The binder, an antibody Fv, covered the face of a β-sheet on its target, along with a neighbouring helix and the loops at the sheet's edge. The target was the DNA-directed RNA polymerase subunit Rpo11 from a Candidatus Bathyarchaeota archaeon.

Target sequence: MRVVYRSRGKGEAELEIHGETHTVLNLLVNYLNQKLEKGYAAYRIDHPLKQEAVLYVNAGGKNPKDALVKTIKDLIKDLEELEKEISEAAGKPGAEAP

Starting design: VH: EVQLLESGGGLVQPGGSLRLSCAASGFTLEEYIMSWVRQAPGKGLEWVSAIIQYSGPKYYADSVKGRFTISRDNSKNTLYLQMNSLRAEDTAVYYCAKYDPFDPESAFWGQGTLVTVSS VL: DIVMTQSPDSLAVSLGERATINCKSSQSIYDYYFDKDLLAWYQQKPGQPPKLLIYWASTRASGVPDRFSGSGSGTDFTLTISSLQAEDVAVYYCQQTFSKTWTFGQGTKVEIK

Predicted starting complex, target first:
Amino acid sequence: MRVVYRSRGKGEAELEIHGETHTVLNLLVNYLNQKLEKGYAAYRIDHPLKQEAVLYVNAGGKNPKDALVKTIKDLIKDLEELEKEISEAAGKPGAEAP
Amino acid sequence: EVQLLESGGGLVQPGGSLRLSCAASGFTLEEYIMSWVRQAPGKGLEWVSAIIQYSGPKYYADSVKGRFTISRDNSKNTLYLQMNSLRAEDTAVYYCAKYDPFDPESAFWGQGTLVTVSS
Amino acid sequence: DIVMTQSPDSLAVSLGERATINCKSSQSIYDYYFDKDLLAWYQQKPGQPPKLLIYWASTRASGVPDRFSGSGSGTDFTLTISSLQAEDVAVYYCQQTFSKTWTFGQGTKVEIK
């Protein structure tokens, strides 16, 4: 995965994502849309065969870069918590699947 | 050629249910934000619901939240509006509309389907 | 929700004269991503679905006559018909596409005086 960030002034952001498909984009857009109070996010696949996409972030008049970075940090935290919970469940005595 | 064809409207009693369909042709429905907009007889346009591209989130007007569900079936290229617990104030022509934040000029509307909620 | 308020509710204008419709949003609808105000103007004639006239506050859609123009920014927007024609008799709506709830103004009916 390769990411190209472009600023368009006043905290505007354009995020080009290369080498990824709908899986990562849908996860990121869903997480953004949970966190954004007034705005929303969406993505467009520019070139399906090249796996090129553009992410739209409308932070409701706030800085879209800050909103995006905060959302990614929250997502990383949630994934770390999931890893911890799975590891603890796998270590419990008698926690065997049928 | 881009087309949107709404169907499923009709007469229903208060408390009843209807499912509206919007068949799309000439474009892939999941690539766009799709919405339902209604217009009561002699009244203005009221946004009802939208679904963001792909597996994106769904949004609803407060007047329909909890009663209406927007969905799409990508294999049939069709948008749906499930309307439950219908009230007289839900009587309107329901339009299906396409929106692209990257290209707003491509906005497109169907011809609408009439829903009448009456005893 | 962002409330969109149009004025006037109705307008009677002589053929060939200027018609002016105002739209005010309850908050700014400026999008930093596109550097545009996310305001659209629609025309609706009896028995027809709405037709897009203007997007991004001032950009005319393809095929829309030059007599239609949009202006304004932030919270205050205007649709102008520079020389009203008979076929311009319709209801006009502004819409914001900035927030999650894509709200419309209440509409302005334009008639020939």

All structures and outcomes here were computed, and none was tested experimentally. Numbering is sequential along each chain and follows no antibody scheme. Binder residues are marked heavy or light, and unmarked residues belong to the target.

The first design changed light tyrosine 32 to glycine and light tyrosine 33 to phenylalanine. Light Tyr32 had rested on Gly61, while light Tyr33 lay against Ala13, Leu55 and Tyr56 and hydrogen-bonded to the Leu55 backbone. The prediction was a worse binder than the starting design, which was retained. The variant could not be placed reliably, so the lost hydroxyl and a more flexible loop were only possible causes.

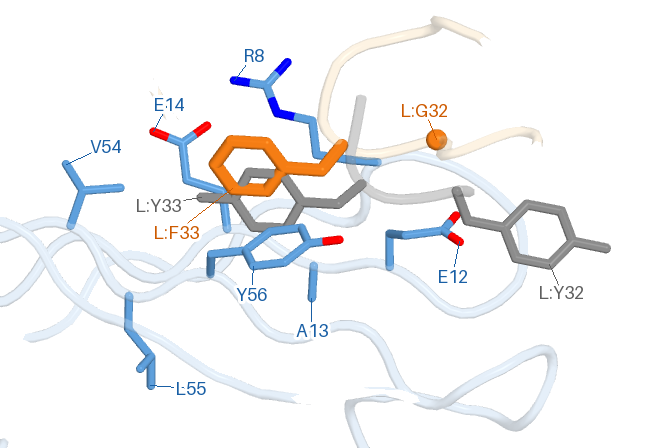
Light tyrosine 32 to glycine and tyrosine 33 to phenylalanine, with old side chains gray, new ones orange, and target residues including Ala13, Leu55 and Tyr56 blue. Here and below, any dashes link polar atoms that lie close in one sampled model; a bond that most other predictions lack is treated as absent in the text.

Heavy serine 55 to threonine altered a residue that bonded to Asn26 on the helix through both backbone and side chain. Swapping it in gave a stronger predicted binder, and the mutation was kept. Heavy Thr55 retained the side-chain bond, heavy Gln53 gained contact with Ala42, and the backbone of light Thr97 bonded to Tyr40. The branched side chain may have helped by adjusting how the antibody sat.

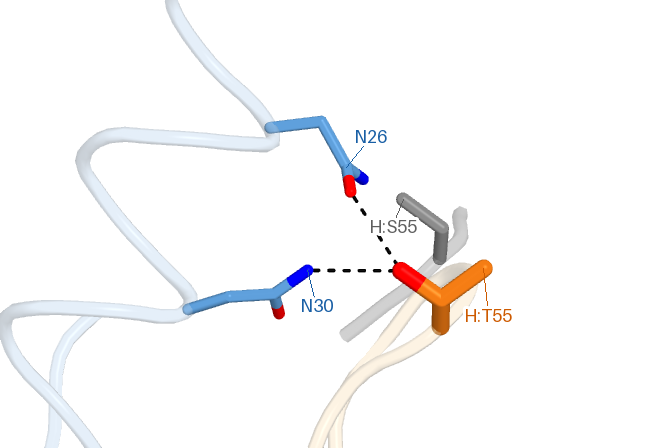
Heavy serine 55 to threonine, beside target Asn26 and Asn30.

The next design paired light phenylalanine 34 to histidine with light phenylalanine 98 to glutamine. The former had touched Tyr56, and the latter had touched Gly60 and bonded through its backbone to Asn58. Predicted binding was roughly preserved, and neither mutation was adopted. Those contacts survived, and light Gln98 added a side-chain bond to Asn58, which perhaps only repaid the cost of taking polar groups out of water.

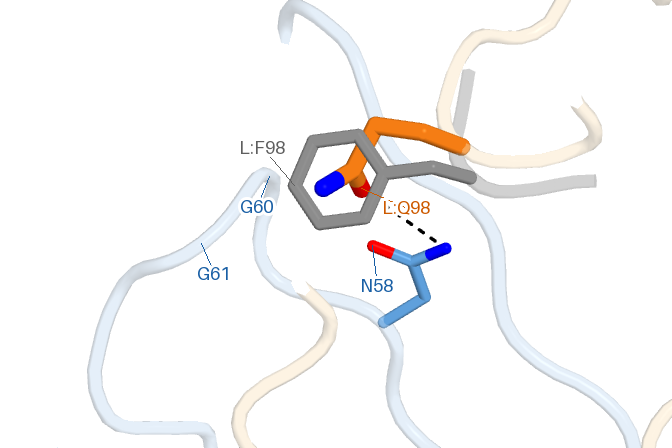
Light phenylalanine 98 to glutamine, with target Asn58, Gly60 and Gly61.

Heavy phenylalanine 102 to tyrosine added a hydroxyl to a ring nestled among Ala42, Tyr43, Arg44, Val54, Leu55 and Tyr56. The modelled interface was far worse than that of the best design so far, and the mutation was dropped. No dependable pose emerged. This patch of sheet probably offered the hydroxyl too little room or no bonding partner.

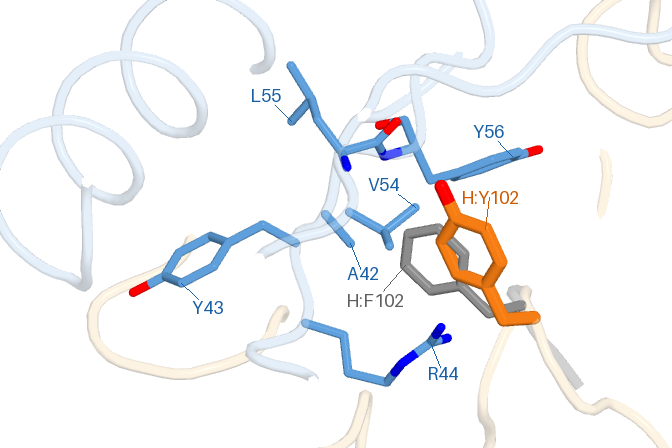
Heavy phenylalanine 102 to tyrosine, among target Tyr43, Arg44, Val54 and Tyr56.

Heavy threonine 55 to serine, at the bond to Asn26, was then combined with light tyrosine 32 to glutamate, where the ring now lay over Gly61, Lys62 and Pro64. This variant's predicted hold on the target was far weaker, and it was set aside. Its placement was uncertain. A carboxylate may have suited that loop poorly, although the reversion also undid an earlier gain.

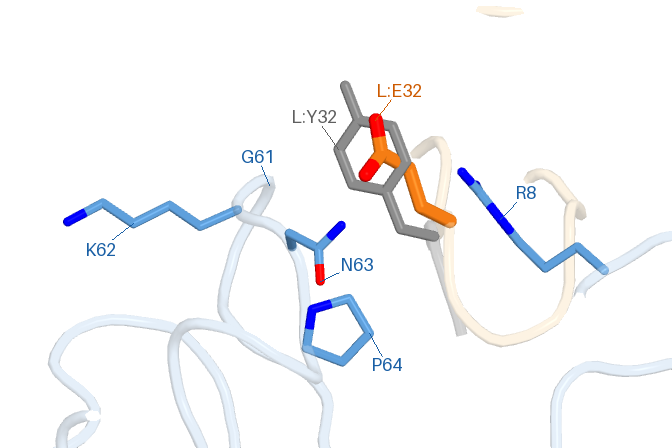
Light tyrosine 32 to glutamate, laid onto the earlier design's pose near target Gly61, Lys62 and Pro64.

Another design joined heavy threonine 55 to serine with heavy proline 57 to aspartate. The threonine had bonded to Asn26, and the proline had leaned on Asn33. The variant was predicted to bind better than the best design so far and replaced it. Heavy Asp57 hydrogen-bonded to Asn30 and Asn33, while heavy Ser55 touched Val29 and bonded through its backbone to Asn26 and Asn30. Carboxylates readily accept hydrogen bonds from amides, so the pair probably matched this row of asparagines more fully.

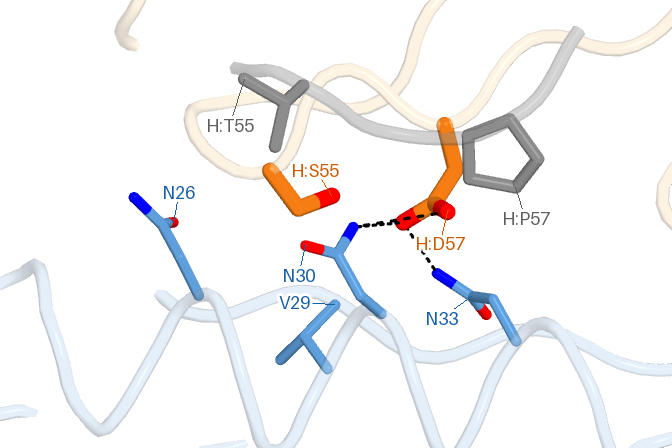
Heavy threonine 55 to serine and proline 57 to aspartate, along target Asn26, Val29, Asn30 and Asn33.

Heavy phenylalanine 102 to leucine came with light tyrosine 33 to proline. The phenylalanine had sat on Tyr43, Arg44, Val54 and Tyr56. The tyrosine had bonded to the backbones of Ala13, Leu15 and Leu55 and also touched Tyr56, Val57 and Pro64. The result was a far worse predicted binder, which was discarded. With no trustworthy pose the cause stayed open, but two rings were gone, and proline can donate no hydrogen bond.

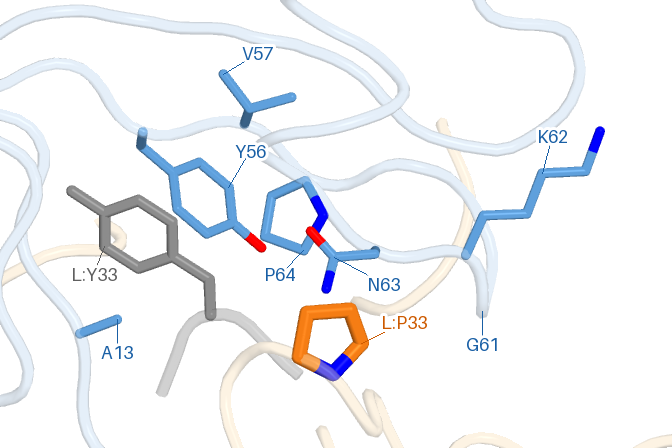
Light tyrosine 33 to proline, laid onto the earlier design's pose near target Ala13, Tyr56, Val57 and Pro64.

Heavy isoleucine 52 to aspartate was tried with light tyrosine 33 to alanine. The isoleucine had contacted Tyr40 and Ala42, and the tyrosine had bridged the strands carrying Ala13 and Leu55. These swaps left predicted binding far weaker and were not kept. No reliable complex was found. Placing a charge against nonpolar surface and removing a large ring could each have been costly.

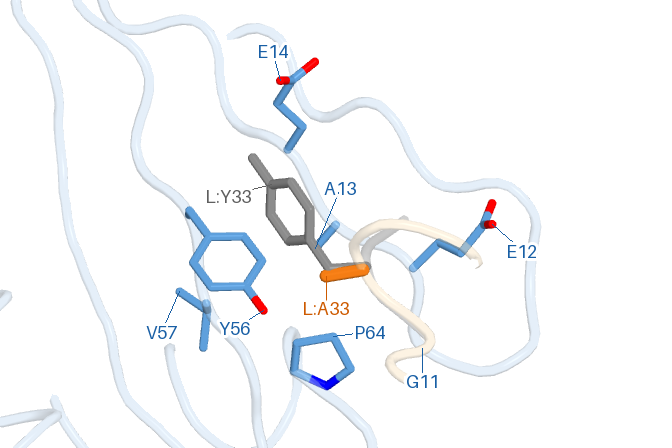
Light tyrosine 33 to alanine, near target Ala13, Tyr56, Val57 and Pro64.

Light tyrosine 32 to alanine was paired with light phenylalanine 98 to glutamine. The tyrosine had covered Gly61 and Lys62, and the phenylalanine Asn58 and Gly60. Computed binding was enhanced, and both mutations went forward. Light Ala32 still touched Gly61 and made a backbone-to-backbone bond with Gly60, while light Gln98 bonded to Asn58 through backbone and side chain. A smaller residue may have let the loops approach more closely, though neither mutation was tested alone.

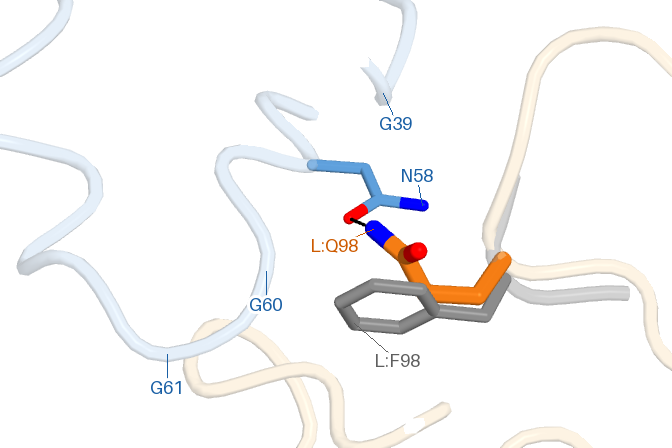
Light phenylalanine 98 to glutamine, with target Gly39, Asn58, Gly60 and Gly61.

Next came heavy tyrosine 54 to threonine and heavy tyrosine 59 to methionine. The first ring had lain against His22, Tyr43 and Ile45, and the second only grazed Asn33. The predicted interface was far poorer, so the best design so far stood. Heavy Thr54 touched Tyr43 and bonded to its backbone but no longer reached His22 or Ile45. Heavy Met59 met Tyr40, and light Ala32 lost its contacts. The new interactions apparently could not make up for the old.

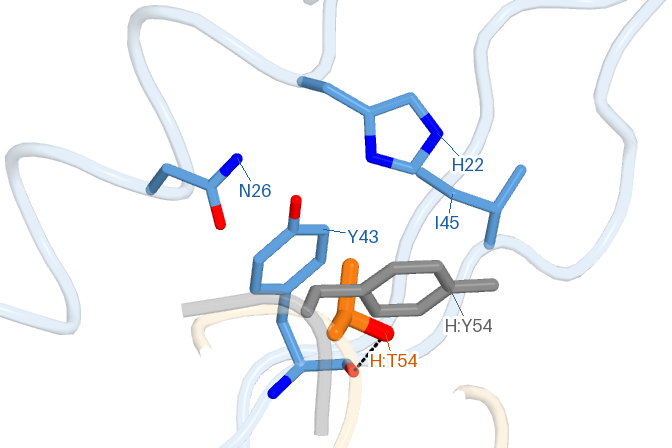
Heavy tyrosine 54 to threonine, with target His22, Asn26, Tyr43 and Ile45.

Heavy aspartate 57 to leucine and light aspartate 31 to glutamate changed two hydrogen-bonding residues, the first partnered with Asn30 and Asn33 and the second with Tyr56. The modelled grip was far weaker, and the pair was rejected. Heavy Leu57 touched both asparagines without bonding to them, whereas light Glu31 kept its bond. The lost helix bonds were the likelier cause, although the longer glutamate could have contributed.

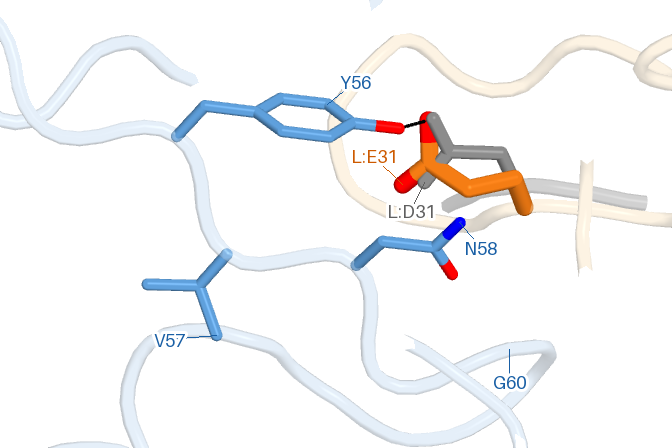
Light aspartate 31 to glutamate, beside target Tyr56, Val57, Asn58 and Gly60.

Light tyrosine 33 to phenylalanine was combined with light tryptophan 102 to alanine. The tyrosine's hydroxyl had bonded to the backbones of Leu15 and Leu55, and the tryptophan had rested on Tyr40. The variant was expected to bind far worse than the best design so far and went no further. Light Phe33 touched Leu55, Tyr56 and Pro64 but made no hydrogen bonds, and light Ala102 had no lasting contact. Either loss could have mattered.

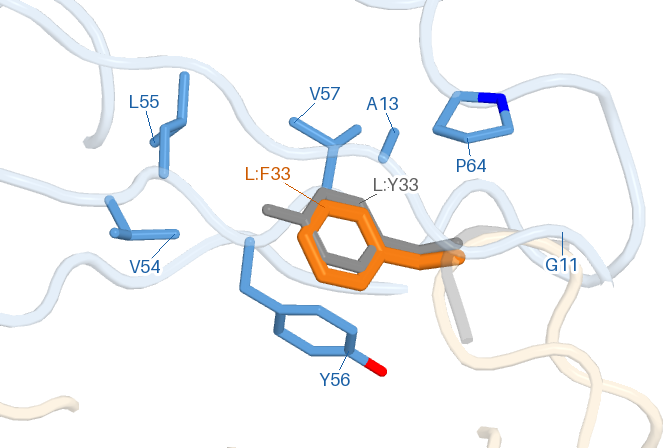
Light tyrosine 33 to phenylalanine, among target Ala13, Leu55, Tyr56 and Pro64.

Light tyrosine 30 to arginine, at a contact with Gly61, was also tried with light tyrosine 33 to phenylalanine, at the bonds to Ala13, Leu15 and Leu55. The prediction was a far worse binder, and neither was retained. Light Arg30 merely brushed Gly61, and light Ala32 lost its contacts. Light Phe33 kept most of the packing but none of the bonds, suggesting that a ring alone was insufficient, though the arginine may have shared the blame.

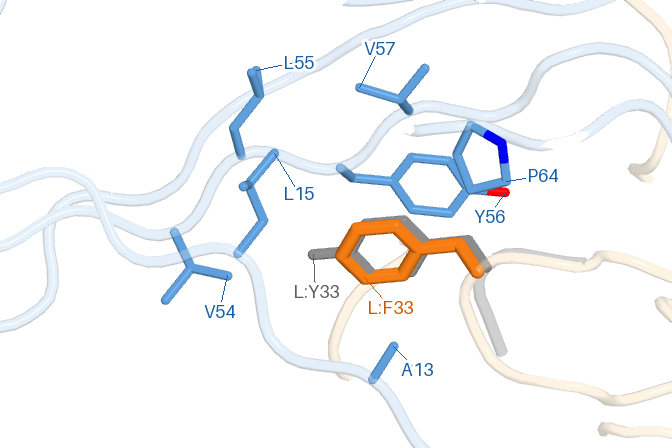
Light tyrosine 33 to phenylalanine, with target Ala13, Leu15, Leu55 and Val57.

Light phenylalanine 34 to histidine was paired with light lysine 36 to serine. The phenylalanine had lain on Tyr56, and the lysine scarcely reached Glu12. Predicted binding improved, and both were carried forward. Light His34 stayed on Tyr56, and light Ser36 made no consistent contact. Elsewhere, heavy Phe102 reached Leu55 and the backbones of light Ser28 and light Thr97 bonded to Lys38 and Tyr40, respectively, while light Tyr33 lost its bond to Leu15. Contacts at the mutated sites did not explain the gain.

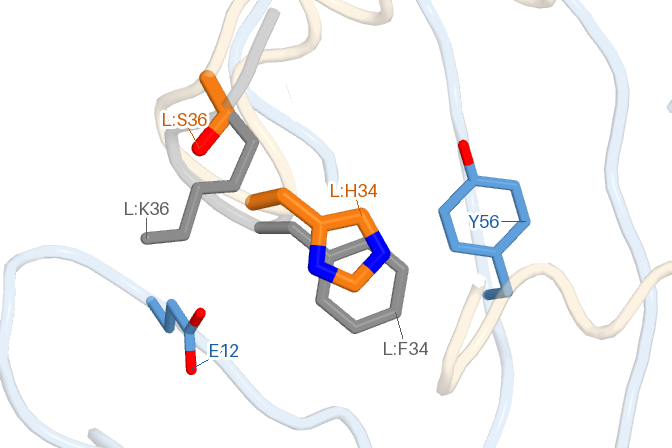
Light phenylalanine 34 to histidine and lysine 36 to serine, with target Glu12 and Tyr56.

Light serine 28 to tyrosine and light aspartate 31 to tyrosine replaced residues that had bonded to Lys38 and Tyr56, respectively. Computed binding was greatly diminished, and the mutations were dropped. Light Tyr28 found no steady partner, light Tyr31 only skimmed Lys10, and the antibody shifted, losing heavy-chain contacts with Asn30 and Ile45. The two bulky rings probably could not both fit the previous arrangement.

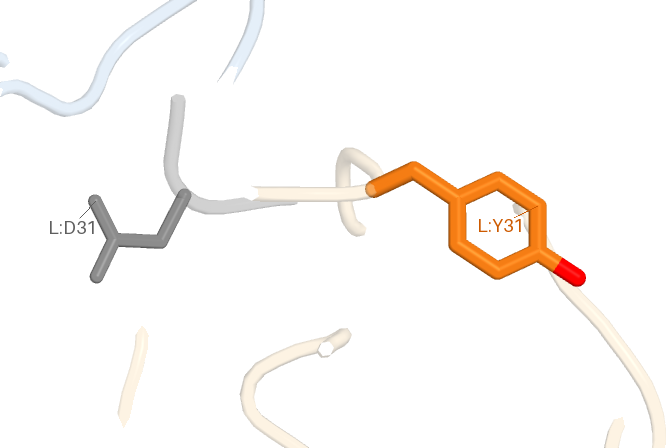
Light aspartate 31 to tyrosine, with the old binder laid onto the new pose and no target residue close enough to draw.

The best design overall carried heavy proline 57 to aspartate and, in the light chain, tyrosine 32 to alanine, phenylalanine 34 to histidine, lysine 36 to serine and phenylalanine 98 to glutamine. It was predicted to bind far better than the starting design, with a confidently modelled interface.

Final design: VH: EVQLLESGGGLVQPGGSLRLSCAASGFTLEEYIMSWVRQAPGKGLEWVSAIIQYSGDKYYADSVKGRFTISRDNSKNTLYLQMNSLRAEDTAVYYCAKYDPFDPESAFWGQGTLVTVSS VL: DIVMTQSPDSLAVSLGERATINCKSSQSIYDAYHDSDLLAWYQQKPGQPPKLLIYWASTRASGVPDRFSGSGSGTDFTLTISSLQAEDVAVYYCQQTQSKTWTFGQGTKVEIK

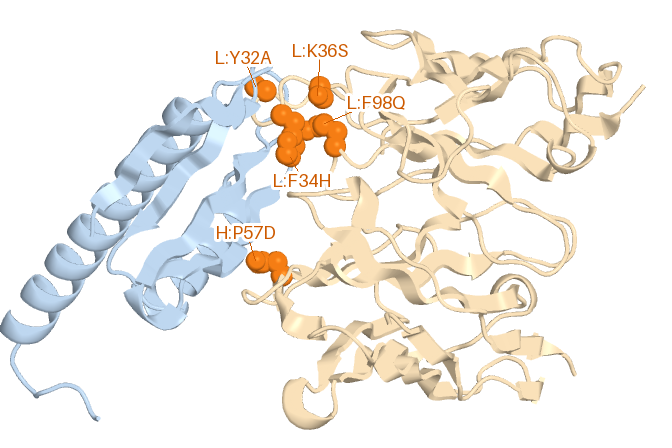
The final complex, with the target pale blue, the binder pale orange and the side chains that differ from the start as orange spheres.

On the target's sheet, the predictions favoured aromatic side chains: phenylalanine at heavy 102 beside Val54 and Tyr56, tyrosine at light 33 bonding to the Leu55 backbone, tyrosine at heavy 54 over Tyr43 and Ile45, and tryptophan at light 102 against Tyr40. Along the helix asparagines, they favoured serine at heavy 55 together with aspartate at heavy 57. From Tyr56 to Gly61, they preferred aspartate at light 31 and a small alanine at light 32 paired with glutamine at light 98, while histidine at light 34 did well alongside serine at light 36.

The clearest thing to avoid was a hydroxyl on the ring at heavy 102. Paired mutations also argued, less directly, against replacing light Tyr33, shrinking the rings at heavy 54 or light 102, or putting leucine at heavy 57. The same held for adding charge at heavy 52, light 30 or light 32, and for bulky rings at light 28 and light 31.